The target is a PH domain-containing protein from Microbacteriaceae, possibly just one domain of it: MKNTDEINEWLSELKSERKSLVTKQMVLGNTGAMGALTWVLDTKADDEAVRLKINELEVKRNESMADEMAGVGYGAMIEALKWVLRPQ

The starting binder is a nanobody: QVQLQESGGGLVQAGGSLRLSCAASGSIFSIWNAGWYRQAPGKQRELVAAITDTGVTKYANSVKGRFTISRDNAANTVYLQMNSLKPEDTAVYYCNVIVVLRGGLFASYWGQGTQVTVSS

Here is the predicted structure of the unmutated complex.
Amino acid sequence: MKNTDEINEWLSELKSERKSLVTKQMVLGNTGAMGALTWVLDTKADDEAVRLKINELEVKRNESMADEMAGVGYGAMIEALKWVLRPQ
Amino acid sequence: QVQLQESGGGLVQAGGSLRLSCAASGSIFSIWNAGWYRQAPGKQRELVAAITDTGVTKYANSVKGRFTISRDNAANTVYLQMNSLKPEDTAVYYCNVIVVLRGGLFASYWGQGTQVTVSS
């Protein structure tokens, strides 16, 4: 699992990039990734908590398949959490 | 830059079949979600079928059992097999893909639309 410094480094990059984003989907994707990483830090989530959150988000994604923008948001959150689960 | 190439539309008699294709090209890592939408004159665009990267599908009630969405991940292509076509299936069909771009970004793209006309 990624450590706090690695998560904070990427979160800092996402905050910096946000100012130059020009489309609603780019902003939503950025928001989704930032939200997922912030949740890990704020809740001090362990591997199991992250895996359970991914499963919860997949259910919501499947429930909102007709909503393309929800797909962008959930996709960004899920991929950020999968990155968190990767070994250092 | 991502581009979508839609094909397979046209004129067909009721009871016939068509296969729509939507090929994504450009700087993409993969297709996350894909779907087919349709819009008939004077109506709102509606979801016809959607598929996730894990193969979970959803269909509009009006097309269940007649239409099948599928994907070829190696070709970054999404298909809609339309069987037992009815005049009420007449519409412009749009492909939508949500792609993973290089660098892990997500973006949504729409095709320009392809006309499907089902004559009785």

The site is mostly helical. The binder's CDR1 and CDR2 gather around target Arg61 and Met65, while its CDR3 lies along the target's Glu68 to Glu79. Numbering is sequential along each chain, not by an antibody scheme. All structures and outcomes here are computed, and none has been tested experimentally. Each mutant is made from, and compared with, the best design so far, called the incumbent.

Q: If the binder carried A50L/T52E, would its binding get stronger?

A: No, it is predicted to weaken sharply, and the starting design stays. In CDR2, Ala50 rests on target Met65, and Thr52 on target Arg61 and Met65. Larger or charged side chains may fit poorly here, but the mutant has no reliable pose to show it.

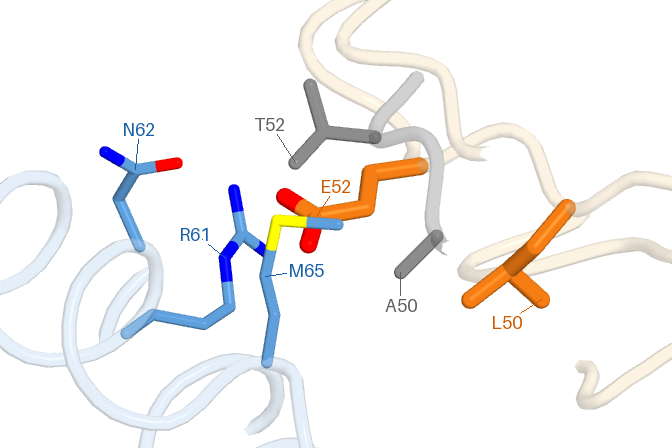
A50L/T52E near target Arg61 and Met65, with old side chains gray, new ones orange and target residues blue. Each close-up shows one of several predicted models, with close polar atoms joined by dashes; the text goes by what most predictions agree on, which may be fewer bonds.

Q: Tell me whether I51L/D53L/S108H affects binding.

A: It seems to: predicted binding is far weaker. Binder Ile51 only grazes target Met65, but Asp53 forms a salt bridge with target Arg61, which leucine cannot do, and Ser108 hydrogen-bonds to target Glu68. The mutant cannot be placed with confidence, so the cause stays open.

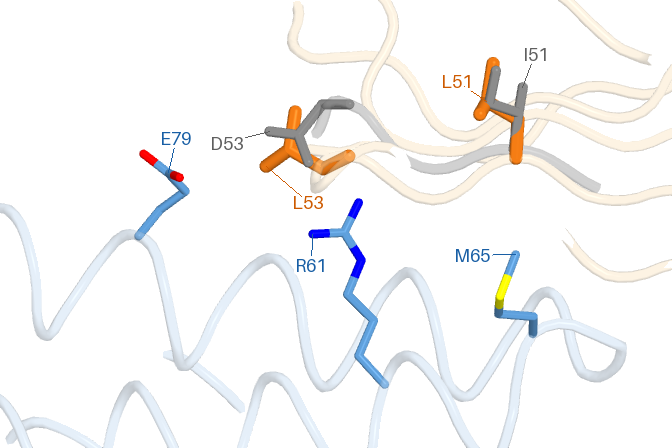
D53L and I51L near target Arg61 and Met65, with the mutant laid onto the earlier pose.

Q: With S108T, does the binder become less sticky?

A: Yes, it is predicted to be less sticky. Threonine keeps the hydroxyl that this CDR3 serine offers target Glu68, adding only a methyl group. The modelled pose is uncertain, and the contacts do not explain the loss.

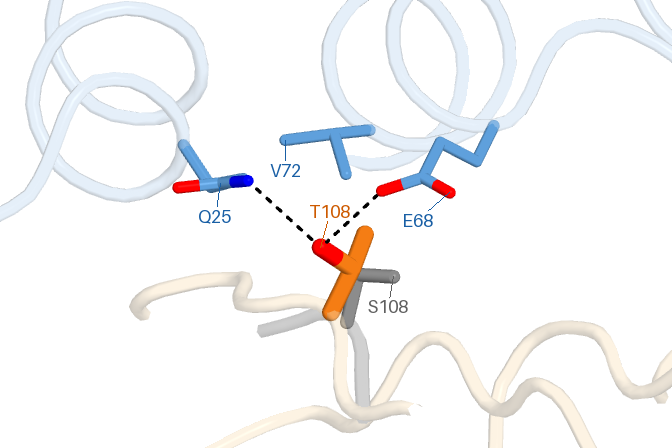
S108T beside target Gln25, Glu68 and Val72.

Q: Would F106W strengthen binding?

A: Yes, greatly, by prediction, and this mutant becomes the incumbent. In CDR3, Phe106 lies against target Gly75, Ala76 and Glu79. Tryptophan keeps those contacts and also reaches target Gly29 and Val72. Glycine and alanine leave shallow hollows on helices, which the broader ring probably fills better.

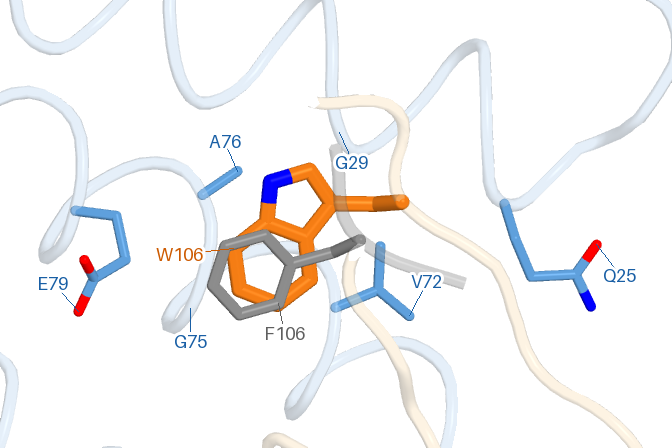
F106W among target Gly29, Val72, Gly75, Ala76 and Glu79.

Q: Does N33Q affect binding?

A: It seems to: modelled binding improves, and the mutation is kept. In CDR1, Asn33 hydrogen-bonds to target Arg61. Glutamine instead bonds to the backbone of target Met65 and packs against that residue, so its extra length apparently brings a better partner within reach.

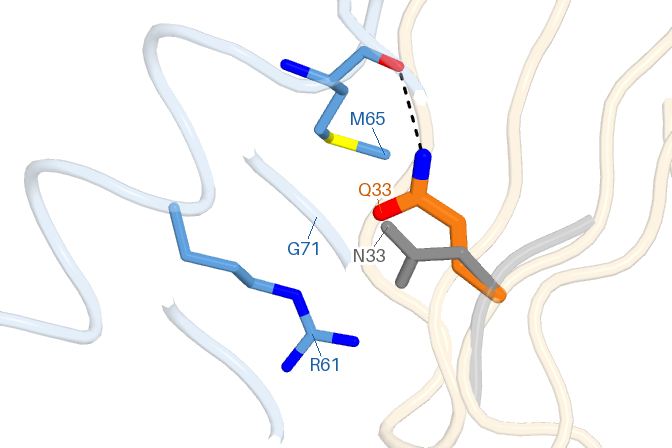
N33Q near target Arg61 and Met65.

Q: Does L101S make the binder less sticky?

A: Yes, predicted binding drops. Leu101 in CDR3 just brushes target Met26, and serine makes no lasting contact. Binder Leu105 also loses its packing on target Glu17 and Met26, suggesting that a hydrophobic residue at 101 helps position the loop.

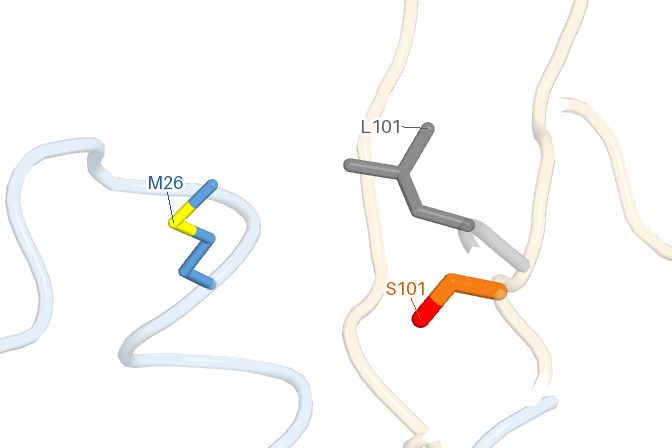
L101S near target Met26.

Q: If the binder carried T52A/I98A, would it bind more strongly?

A: No, it is predicted to bind far more weakly. Binder Thr52 packs against target Arg61 and Met65, and Ile98 against target Glu68, Gly71 and Val72, whereas the alanines hardly reach the surface. Binder Trp32 also loses its backbone hydrogen bond to target Arg61. Lost packing is the likely cause, though the mutations' shares cannot be separated.

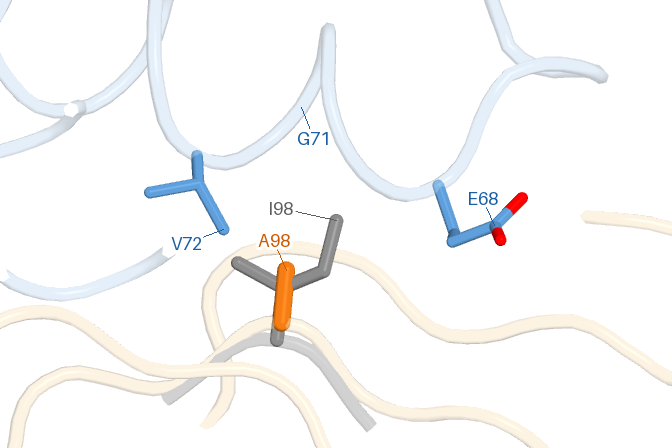
I98A facing target Glu68, Gly71 and Val72.

Q: Tell me whether S30R/G103R changes binding.

A: It seems to: computed binding improves, giving a new incumbent. Binder Ser30 has no stable contact, and Gly103 only skims target Glu17. Now Arg30 forms a salt bridge with target Glu79, while Arg103 pairs with target Glu13 and leans on Trp10. The binder's existing Arg102 also pairs with target Glu17. Positive charge plausibly suits these acidic patches, but neither mutation is tested alone.

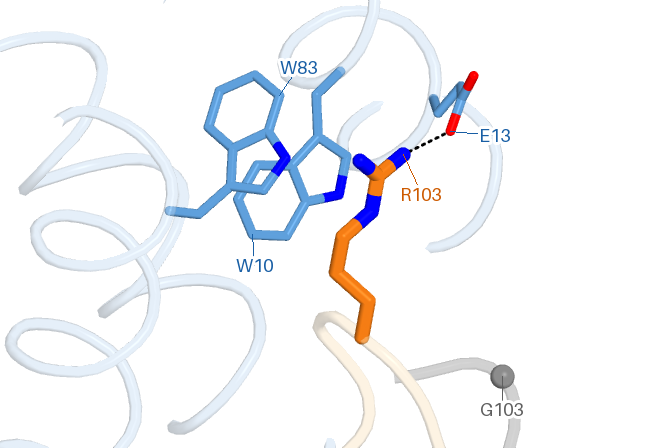
G103R near target Trp10 and Glu13, with the old binder laid onto the new pose.

Q: With I98G/G104M/S108T, does the binder become less sticky?

A: Yes, much less so in the prediction. Binder Met104 packs on target Trp10, Leu14, Ala80 and Trp83, where glycine makes only glancing contact, and Thr108 hydrogen-bonds to target Gln25 as well as Glu68. But Gly98 gives up the isoleucine's packing, and binder Trp32 shifts toward target Val72. The vacancy at 98 may outweigh the new contacts.

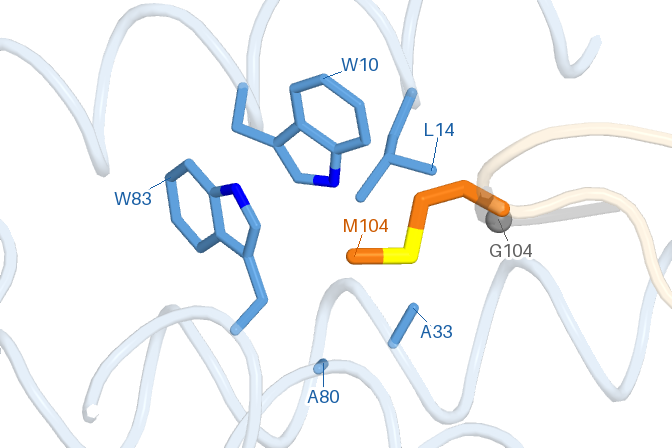
G104M among target Trp10, Leu14, Ala80 and Trp83.

Q: Would W32F/A107I make binding stronger?

A: No, it is expected to weaken. Binder Phe32 still packs on target Arg61, Gly75 and Glu79, but lacks tryptophan's contact with target Ile78 and its hydrogen bonds to target Arg61 and Gly71. Ile107 in CDR3 merely grazes the target, much like alanine, and neighboring Ser108 loses packing on target Glu68. Either mutation could be responsible.

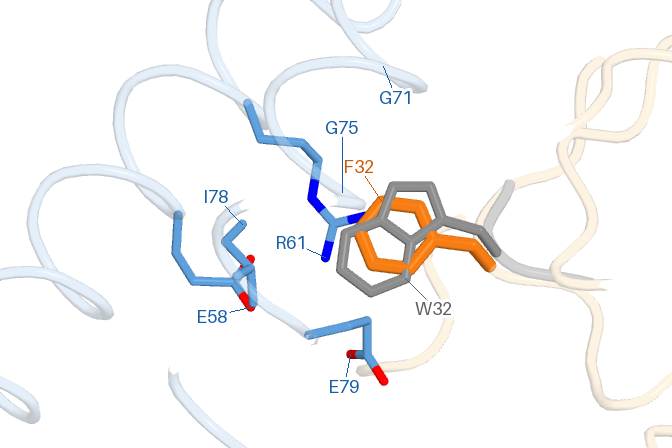
W32F near target Arg61, Gly71, Gly75, Ile78 and Glu79.

Q: Does R30F/L101I/R103Q affect binding?

A: It doesn't appear to: predicted binding is about the same, so the incumbent stays. The salt bridges to target Glu79 and Glu13 disappear, yet binder Phe30 packs on that Glu79 and Gln103 still rests on target Trp10. Ile101 brushes target Met26 as leucine does. Surface coverage may matter here as much as charge.

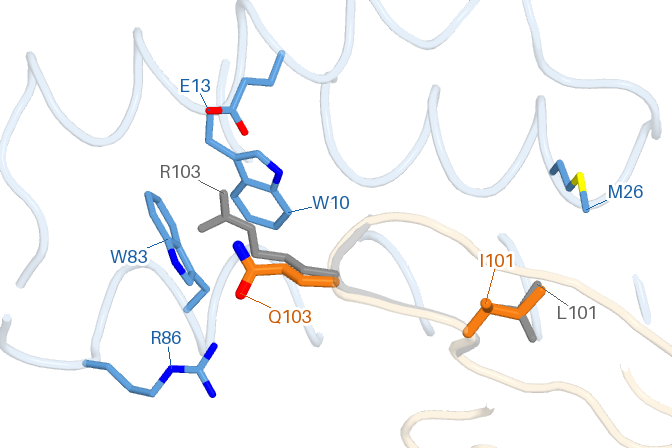
R103Q and L101I near target Trp10, Glu13 and Met26.

Q: Does I51M/T57D/W106V leave the binder less sticky?

A: Yes, modelled binding falls. Binder positions 51 and 57 only skim target Met65, before and after. Val106 keeps target Val72 and Ala76 but loses Gly29, Gly75 and Glu79, although binder Val100 now meets that glutamate. Losing the broad ring is the likeliest cost.

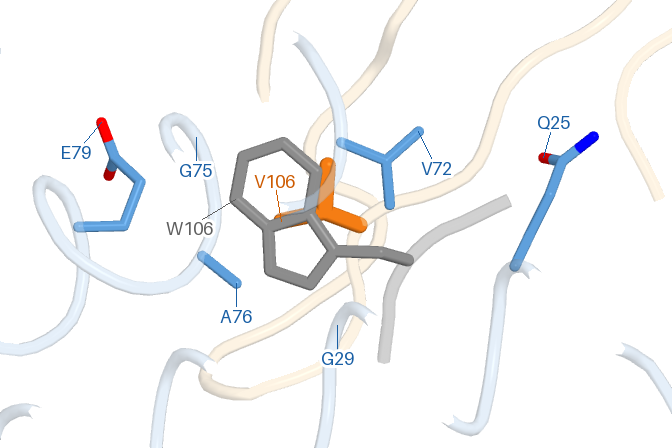
W106V facing target Gly29, Val72, Gly75, Ala76 and Glu79.

Q: If the binder carried I51P/T57E/G104H, would binding get stronger?

A: No, the prediction is far weaker binding. Binder His104 gains packing on target Trp10, but Pro51 stays marginal and Glu57 loses threonine's light touch on target Met65. Binder Trp32 exchanges its hydrogen bonds to target Arg61 and Gly71 for one to Glu79. Proline may distort the CDR2 strand, or histidine may displace CDR3.

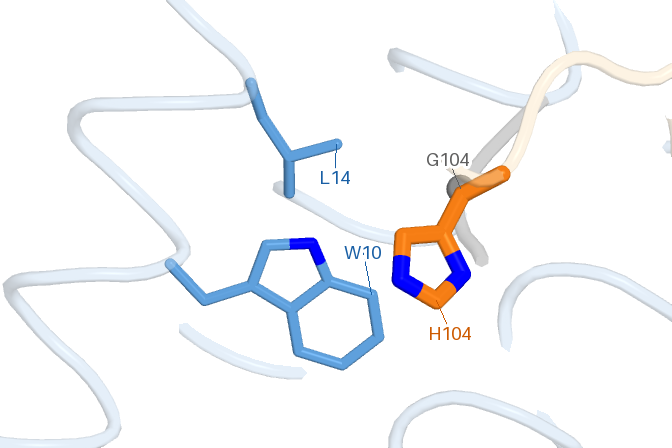
G104H beside target Trp10 and Leu14.

Q: Tell me whether W32N/T52V/V100I affects binding.

A: It seems to: predicted binding improves, and all three mutations carry forward. Binder Asn32 gives up tryptophan's packing and hydrogen bonds, only skimming the target. Val52 packs on target Arg61 and Met65 like threonine, but with a methyl replacing the hydroxyl. Ile100 reaches target Glu79, which the incumbent's valine does not. These hydrophobic changes may pay for the lost ring, though the contacts do not fully explain the gain.

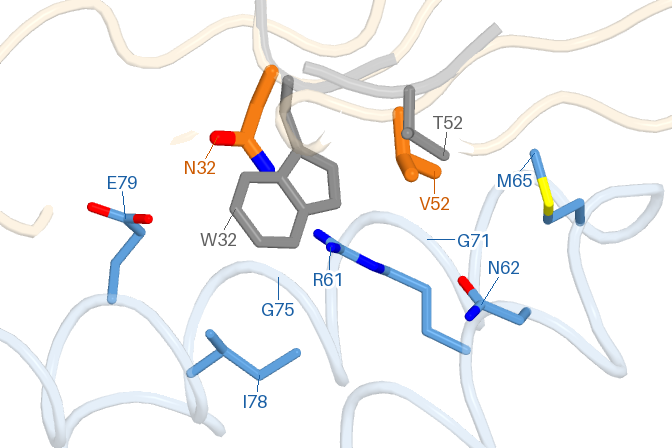
W32N and T52V near target Arg61, Met65, Gly75 and Glu79.

Q: With R103D/W106F, does the binder become less sticky?

A: Yes, far less sticky, as computed. Binder Asp103 loses target Trp10 and Glu13, Phe106 no longer reaches target Gly29, and binder Arg102 parts from target Glu17. This reverses the favorable F106W, and the aspartate may also be repelled by the target's glutamates.

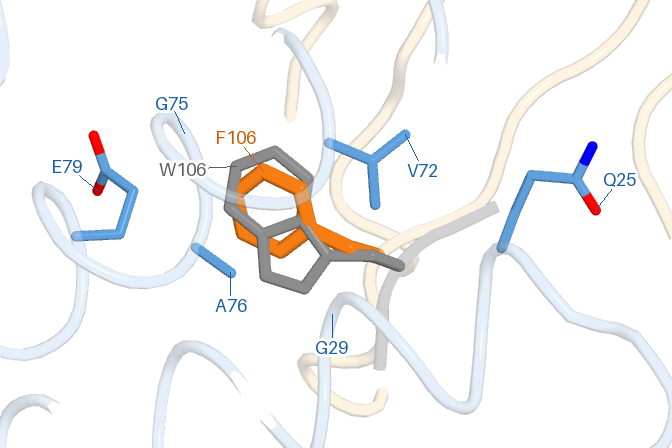
W106F near target Gly29, Gly75, Ala76 and Glu79.

Q: Would I51V/V52H/I100P strengthen binding?

A: No, it is predicted to weaken. Binder position 51 remains peripheral, and His52 adds packing and a hydrogen bond with target Asn62. However, Pro100 loses target Glu79, and framework Tyr37 loses its bond to the backbone of target Ala66. Proline may bend CDR3 unfavorably, or histidine may nudge the binder aside.

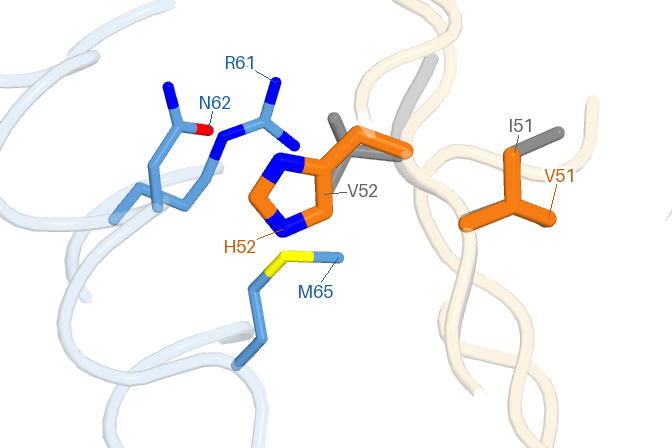
V52H and I51V near target Arg61, Asn62 and Met65.

Q: Does F29E/R102G affect binding?

A: It doesn't appear to: computed binding holds level, and the incumbent stays. Binder position 29 makes no lasting contact with either side chain. Gly102 forfeits the salt bridge to target Glu17, while binder Asn32 gains a hydrogen bond to target Arg61. The bridge may contribute little, or its loss may be offset.

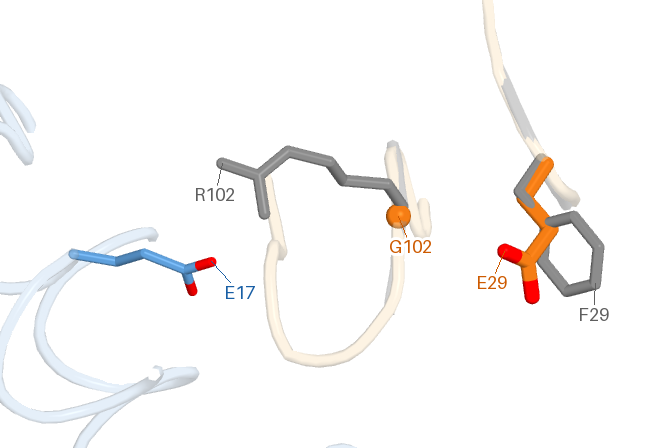
R102G and F29E, with target Glu17 drawn.

Q: Does R102S make the binder less sticky?

A: No, it is predicted to be about equally sticky and is not kept. The bridge to target Glu17 vanishes again, while binder Trp106 regains contact with target Val72. This single mutation suggests the bridge is dispensable, as ion pairs exposed to water often are.

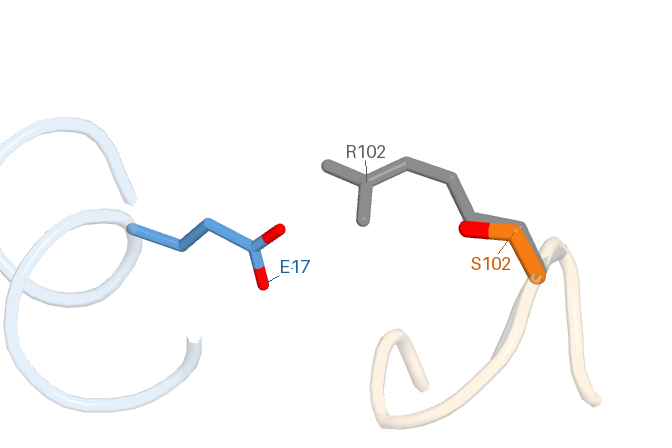
R102S near target Glu17.

Q: If the incumbent carried S108T, would binding get stronger?

A: No, predicted binding stays about the same, and serine remains. Binder Thr108 keeps the hydrogen bond to target Glu68 and adds one to target Gln25, while framework Trp110 loses packing on that glutamate. The same mutation hurts the starting design, so its effect seems to depend on the surrounding sequence.

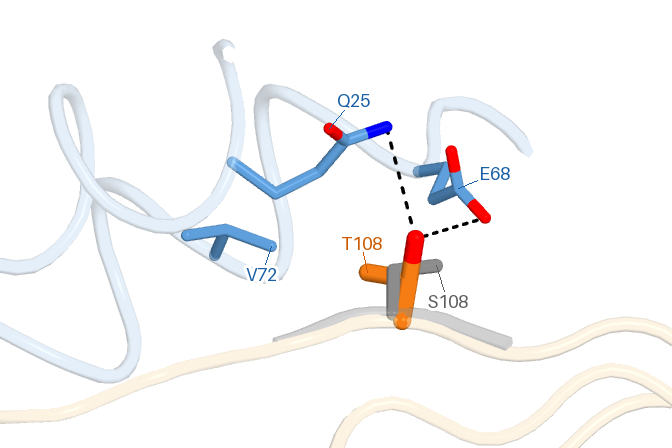
S108T with target Gln25, Glu68 and Val72.

The best design carries S30R/W32N/N33Q/T52V/V100I/G103R/F106W. It has a confidently modelled interface and is predicted to bind far better than the start: QVQLQESGGGLVQAGGSLRLSCAASGSIFRINQAGWYRQAPGKQRELVAAIVDTGVTKYANSVKGRFTISRDNAANTVYLQMNSLKPEDTAVYYCNVIVILRRGLWASYWGQGTQVTVSS

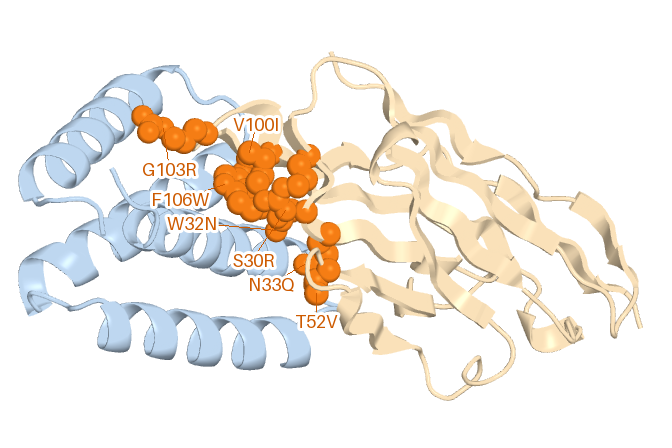
The final complex, with the target pale blue, the binder pale orange and the changed side chains as orange spheres.

The predictions favor, most clearly, tryptophan at binder position 106, spread across target Gly29, Gly75, Ala76 and Glu79. They also favor glutamine at 33, reaching the backbone of target Met65. Branched hydrophobic residues appear to suit 52 against target Arg61 and Met65, 98 against target Glu68, Gly71 and Val72, and 100 against target Glu79, though these are only tested in combinations. The modelled interface retains binder Asp53 paired with target Arg61, and binder Ser108 and Trp110 bonded to target Glu68.

At the edges, arginines at binder positions 30 and 103 are favored together, but some neutral side chains that maintain contact seem to serve as well, and Arg102 is replaceable. The predictions argue against a smaller residue at 106 and serine at 101. Less certainly, they disfavor shrinking 98, enlarging Gly104, aspartate at 103, and proline at 51 or 100, even when the same mutant gains contacts elsewhere.